Q: A phenylalanine juts from an edge strand of the target, beside a groove between that strand and a helical flank. What can a binder make of this site? The target is a DUF3887 domain-containing protein from Streptomyces.

Target sequence: MSESLGSPLTPPSYLDLVRRSQGVAEGAQQLLRLCVQQCRDAGHTWQEIGDLLGVTRQAAFQRFGRPIDPRTGEPMDKTVRMTDAAERAREIVADVLEGRMEQARRSFNAQVLEAFTDEVRGDGLATVTGLVGAYEGFGDGEPFVRRIGDHTVVDLPLRYEAGDMKARVTFDTEEKVGGLFILVPEAP

Starting minibinder, 65 residues: MGTFLVKFFANKALGLAYVIFVGDSDPYSEESKWLLRRLKKNEPKIKDPEEKKKARELIRELEAL

Predicted structure:
């Protein structure tokens, strides 16, 4: 299939362009949300953001002012309910990566307590070290908190010698850790 | 609940690390679909037989979810 200088009118070529265009658009939208958040953190008003984007202050606020619940597509009230999720996830990840397991286990649910043995931890961390080298701490990006089903999910940037990764912590309905992951940054 | 996973995979040629310490797989179905697509697309390109075997095993496990 020719994607560059061939016939753009062939049916397979059009469908590929749609797929790739959707991926670029989704990435650009995520970057824009991050930049708008940085503007807000720096003290810029919704009016200033709206003026830049060619929309009203109200439209800028409605698009970017509240996180969206991925299940419903509505603004997330539930971030207020577990307002400390990012802070807790950060502490738990630091405890796990730095070996403070007695502290980390206090946050685990029963399934994670049983499954996340010292051997599992050691094997998992060695796998990441083999790819990107030594862990160096949290990256500079902001935590990303969302709801998936009944779980609160937190993504945290991680920095390693030879690359970036992200940690993902899921909290179950009792606000205990139900899942723990280290992923490449582009994983959804 | 979904499937509970303990999986480790890293491949330098694919630029991919995927460490699931523990977790309910159902809330992560988009992540698993994303990983499966990348593995299937790139597994034929892996030259190291041991790495290729690991990728095939992970593909089978993800397909079973």
């Amino acid at each position: 299939m020719s994607e560059s200088l061939g016939s753009p009118l062939t049916p397979p070529s059009y469908l590929d362009l749609v797929r790739r265009s959707q991926g670029v658009a989704e990435g650009a939208q995520q970057l824009l949300r991050l930049c708008v958040q940085q503007c807000r953190d720096a003290g810029h008003t919704w009016q200033e953001i709206g003026d830049l984007l060619g929309v009203t202050r109200q439209a800028a606020f409605q698009r970017f002012g509240r996180p969206i619940d991925p299940r419903t597509g509505e603004p997330m009230d539930k971030t207020v309910r577990m307002t400390d999720a990012a802070e807790r996830a950060r502490e738990i990840v630091a405890d796990v990566l730095e070996g403070r397991m007695e502290q980390a286990r206090r946050s685990f649910n029963a399934q994670v307590l049983e499954a996340f043995t010292d051997e599992v931890r050691g094997d998992g961390l060695a796998t990441v070290t083999g790819l990107v080298g030594a862990y160096e701490g949290f990256g500079d990006g902001e935590p990303f908190v969302r709801r998936i089903g009944d779980h609160t999910v937190v993504d945290l940037p991680l920095r390693y010698e030879a690359g970036d990764m992200k940690a993902r912590v899921t909290f179950d309905t009792e606000e205990k850790v139900g899942g723990l992951f280290i992923l490449v940054p582009e994983a959804p | 609940m979904g499937t509970f996973l303990v999986k480790f995979f890293a491949n330098k040629a694919l630029g991919l690390a995927y460490v699931i310490f523990v977790g309910d797989s159902d809330p992560y179905s988009e992540e698993s679909k994303w990983l499966l697509r990348r593995l299937k697309k790139n597994e034929p390109k892996i030259k190291d037989p041991e790495e290729k075997k690991k990728a095939r095993e992970l593909i089978r496990e993800l397909e079973a979810l």

A: That residue is the target's F181. The binder's second strand pairs with the target's L180 and I182 through backbone hydrogen bonds, with binder V19 and F21 in the groove and I20 against F181. Its first strand lays F8 along a target helix, while its own helix brings Y28 to F181 and W34 to the target's tail. All structures here are modelled, so every effect on binding is a prediction, not a measurement.

Q: What does G23→A/E31→P do to the binder?

A: Predicted binding is improved. G23, on the second strand, only grazes the target, whereas alanine rests its methyl group on target F181. In the helix, E31 has a salt bridge to target R168 and leans on L183; proline gives up both and merely brushes R168 and P188. The salt bridge is evidently dispensable in this pairing, though neither mutation can be credited alone. This mutant becomes the template, the design on which further mutations are made.

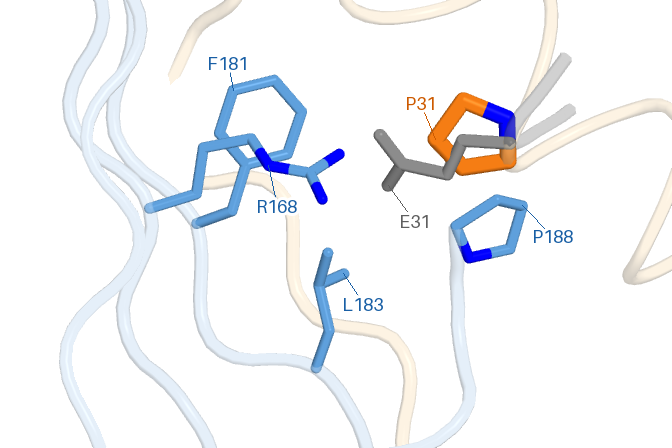
E31→P near target R168, F181, L183 and P188, with the old side chain gray, the new one orange and target residues blue. Dashes in these pictures mark polar contacts in a single prediction; the text goes by what most predictions agree on, which may be fewer bonds.

Q: And P27→V, early in the binder's helix?

A: The mutant is predicted to bind far better. Proline hardly reaches target F181, but valine packs against it and against H151 and T170. Binder Y28 also settles onto F181, and E30 onto target P188. The branched, nonpolar side chain probably fills space on the face of the target's sheet and helps seat the helix. V27 joins the template.

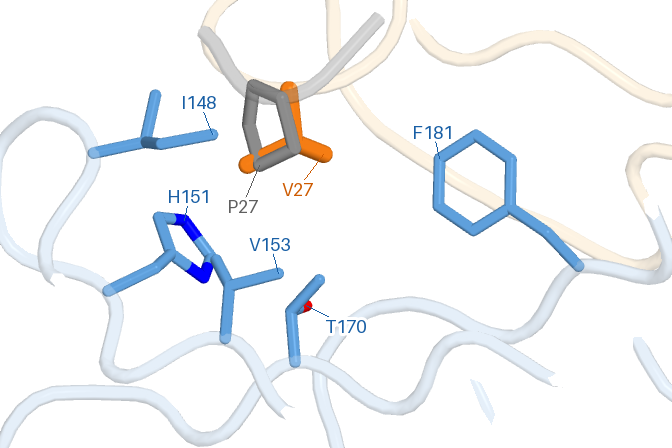
P27→V with target H151, T170 and F181.

Q: How about A17→M/P31→L?

A: Predicted binding is much weaker. A17, on the second strand, makes a backbone hydrogen bond to target V184. Methionine reaches target V128, L131 and M165 but loses that bond. L31 gains target F181 and L183, which proline does not pack against, while binder V27 comes off F181. The new contacts may come at the expense of more useful ones. The template stays as it is.

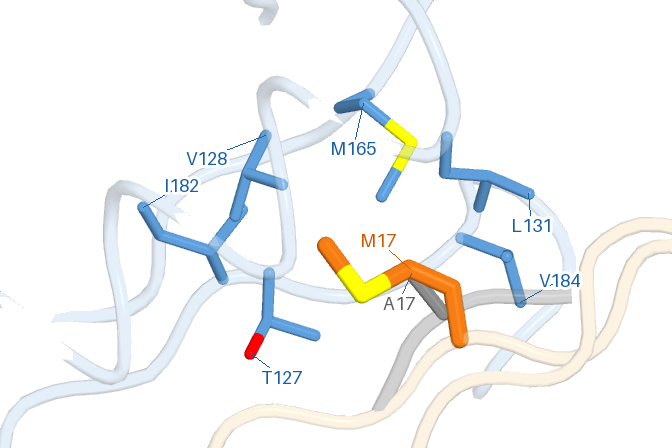
A17→M among target V128, L131, M165 and V184.

Q: What happens with K12→I/A17→F?

A: The modelled interface deteriorates sharply, and no reliable binding arrangement emerges. In the template, loop residue K12 skims target G130 and L131, and A17 bonds to V184. A rigid ring might crowd the end of the strand pairing, or isoleucine might disturb the loop, but there are no trustworthy new contacts to judge by.

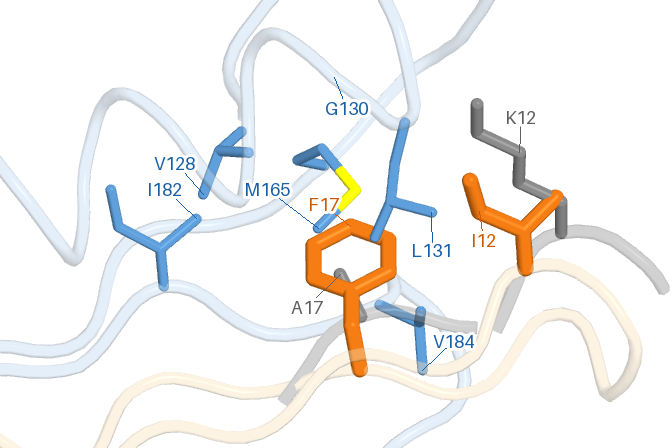
A17→F and K12→I with target G130, L131, M165 and V184.

Q: On the first strand, what about F8→M/F9→N?

A: Its predicted binding scores far below the template's. F8 spreads across target V120, D123, G124 and T127; methionine keeps most of this but misses D123. Position 9 is barely in reach of target T127 with either residue. A flat ring plausibly covers the helix better around G124, which has no side chain, although asparagine may also weaken the binder's strand.

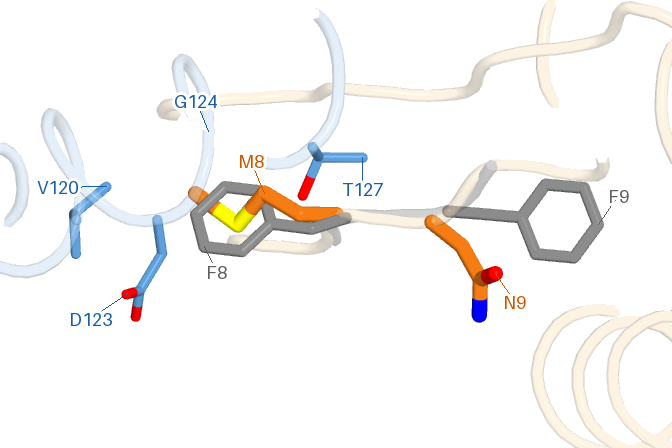
F8→M and F9→N beside target V120, D123, G124 and T127.

Q: Does D26→E matter, given that the charge is the same?

A: Yes, predicted binding is greatly reduced. D26, at the start of the binder's helix, lightly touches target I148, while glutamate lies against G149. That shift does not explain so large a loss. Aspartate often stabilizes the beginning of a helix, and the longer glutamate may do so less well.

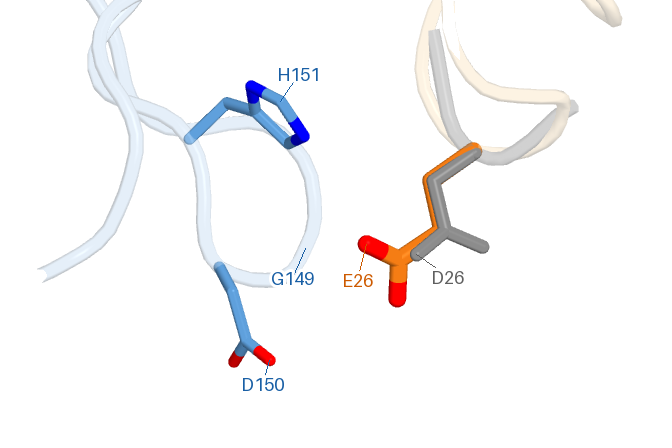
D26→E near target G149, D150 and H151.

Q: What comes of L16→F/Y18→D?

A: This mutant is predicted to bind far worse, with no dependable placement on the target. Both positions are on the second strand, where L16 rests on target V184 and Y18 on L183. Aspartate puts a charge against a nonpolar partner and is a poor strand former, a plausible cause, but the bulkier F16 could contribute too.

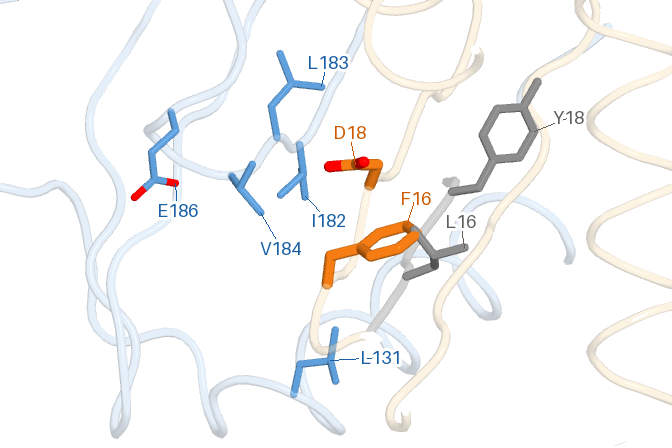
Y18→D and L16→F with target L183, V184 and E186.

Q: And A17→Y/I20→V?

A: Predicted binding falls a long way. Tyrosine packs on target L131 and V184, but the backbone bond to V184 disappears. I20 sits on target F181, which the shorter valine scarcely reaches. Binder L16, V19 and F21 each lose some packing as well, suggesting that the central strand sits less snugly.

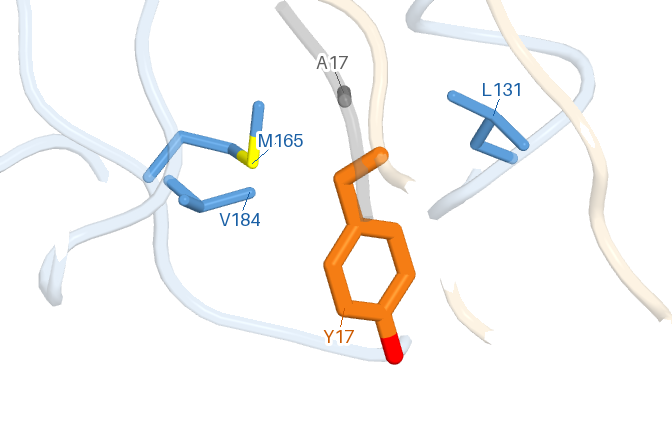
A17→Y with target L131, M165 and V184.

Q: What if the pair is A17→Y/Y28→L?

A: Here too, predicted binding is much weaker. Y17 again packs on target L131 and V184, this time keeping the backbone bond, and L28 lies on target F181 as the tyrosine does. Binder D24 gains a backbone bond to target G178, but L16 leaves V184, F21 leaves V120, and R38 loses its salt bridge to E186. Y17 is common to both mutants and so is a suspect, without being isolated.

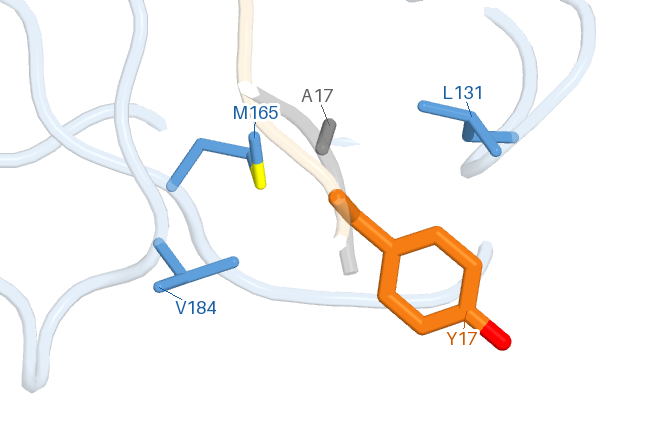
A17→Y, from the mutant that also carries Y28→L, beside target L131, M165 and V184.

Q: How does A17→Q/F21→Y fare?

A: The modelled interface deteriorates severely, leaving the binder's position uncertain. F21 is normally sunk in the groove among target residues including F116, G124, L125, L180 and I182. Tyrosine would bring a hydroxyl into this largely nonpolar pocket, where it might find neither room nor a partner. Glutamine also adds length and polarity where A17 bonds to target V184, so either mutation could be responsible.

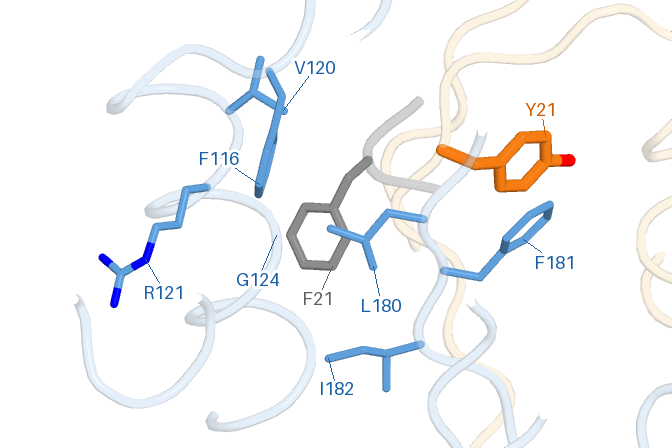
F21→Y, laid onto the template's pose, among target F116, G124, L180 and I182.

Q: What about N11→R, at the end of the first strand?

A: Predicted binding is strongly reduced. Asparagine and arginine alike make only glancing contact with target L131, so the local contacts offer no explanation. Binder L16 loses target V184 and V19 loses V128, which may point to an indirect effect on the hairpin joining the two strands.

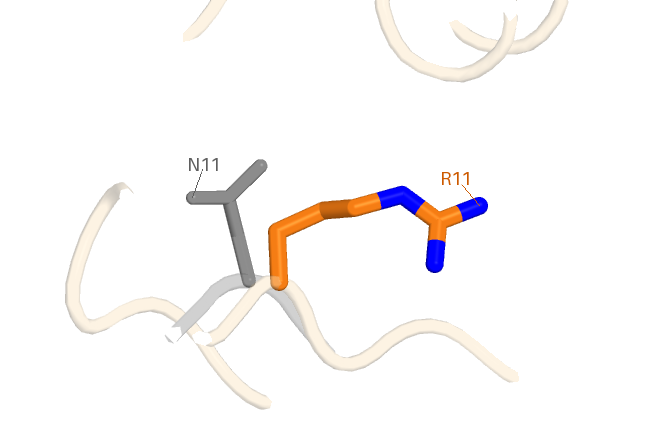
N11→R, with no target residue close enough to be drawn.

Q: And D24→Y?

A: It is predicted to bind far worse, and no convincing complex forms in the model. D24 lies in the loop between the second strand and the helix, just brushing target H151. A large ring may not fit at this turn, though that remains a guess.

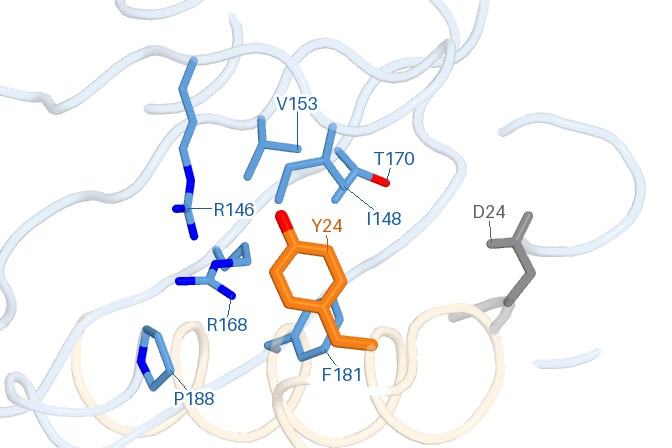
D24→Y, laid onto the template's pose, near target I148, V153, T170 and F181.

Q: What is the effect of F8→L/P31→A?

A: The mutant scores far below the template in predicted binding. Leucine holds on to target D123 and G124 but lets go of V120 and T127, which phenylalanine covers. A31 stays as marginal to target R168 and P188 as proline is. Like the M8 mutant, this suggests that the helix surface suits a broad ring, although losing proline could also alter the binder's shape.

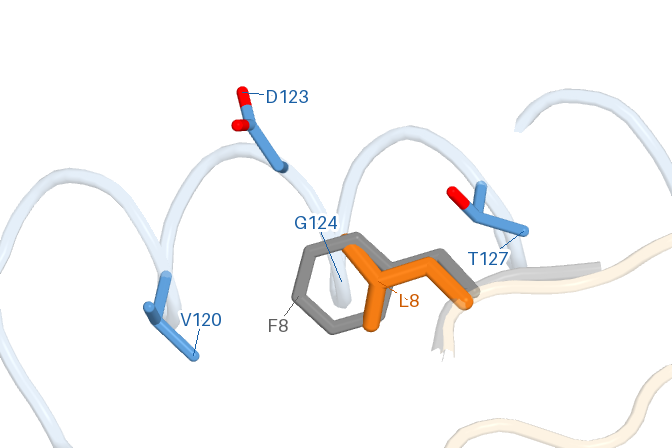
F8→L beside target V120, D123, G124 and T127.

Q: What does A17→V do by itself?

A: Predicted binding is essentially unchanged. Valine keeps alanine's backbone bond to target V184 and adds packing on L131 and M165, while binder K12 also meets L131. There seems to be room for a compact, strand-friendly side chain, but the added contact brings no clear gain. The template keeps A17.

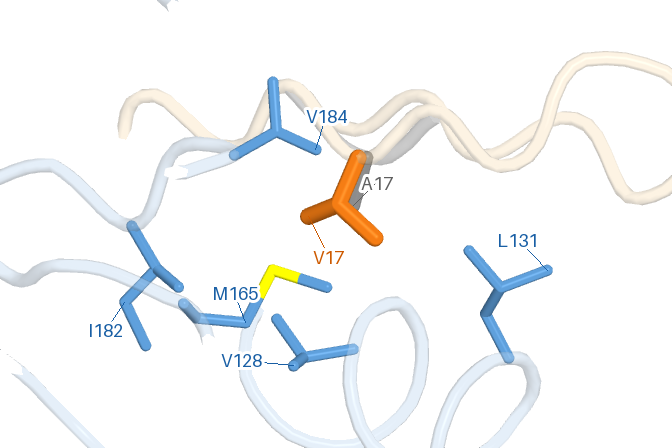
A17→V with target L131, M165 and V184.

Q: And Y18→M/D24→P?

A: Predicted binding is stronger. Methionine takes over tyrosine's packing on target L183. Proline, like aspartate, only grazes target H151, and now brushes G178 too. Binder L16 loses target V184, and R38 its salt bridge to E186, so the contacts do not account for the gain. Proline may stiffen the turn, or flexible methionine may suit L183 better. Both mutations enter the template.

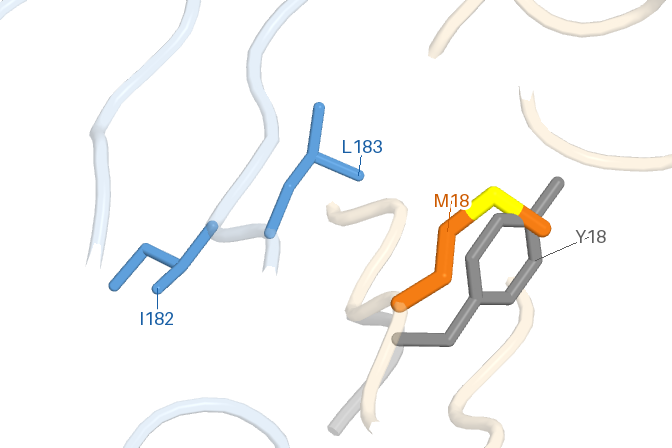
Y18→M beside target I182 and L183.

Q: Which design is best overall?

A: This latest template, carrying Y18→M/G23→A/D24→P/P27→V/E31→P. It is predicted to bind far better than the start, with a confidently modelled interface that includes a salt bridge from binder E30 to target R146.

Final sequence: MGTFLVKFFANKALGLAMVIFVAPSDVYSEPSKWLLRRLKKNEPKIKDPEEKKKARELIRELEAL

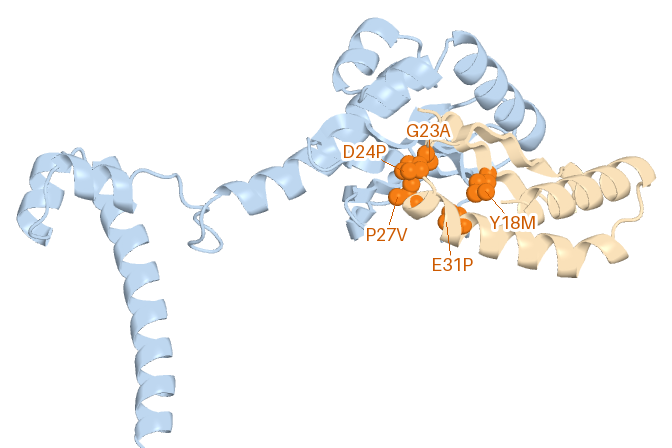
The final complex, with the target pale blue, the binder pale orange and side chains that differ from the start as orange spheres.

Q: So what does this target want from a binder?

A: The predictions favor a strand that pairs with target L180, I182 and V184 and fills the adjoining groove with nonpolar side chains, here binder V19 and F21, with V22 against the helical flank. They favor the aromatic F8 over target G124, and a nonpolar cluster around target F181 made of binder I20, A23, V27 and Y28. Valine at 27 has the clearest individual support. Binder M18 covers target L183, W34 lies on the tail, and the preferred design has prolines at 24 and 31.

Position 17 appears best kept small, as alanine or valine. The predictions argue against tyrosine at 24, glutamate at 26 and arginine at 11. Less certainly, because the evidence comes from paired mutations, they discourage replacing the ring at 8, shortening I20, putting a charge at 18 or adding a hydroxyl at 21.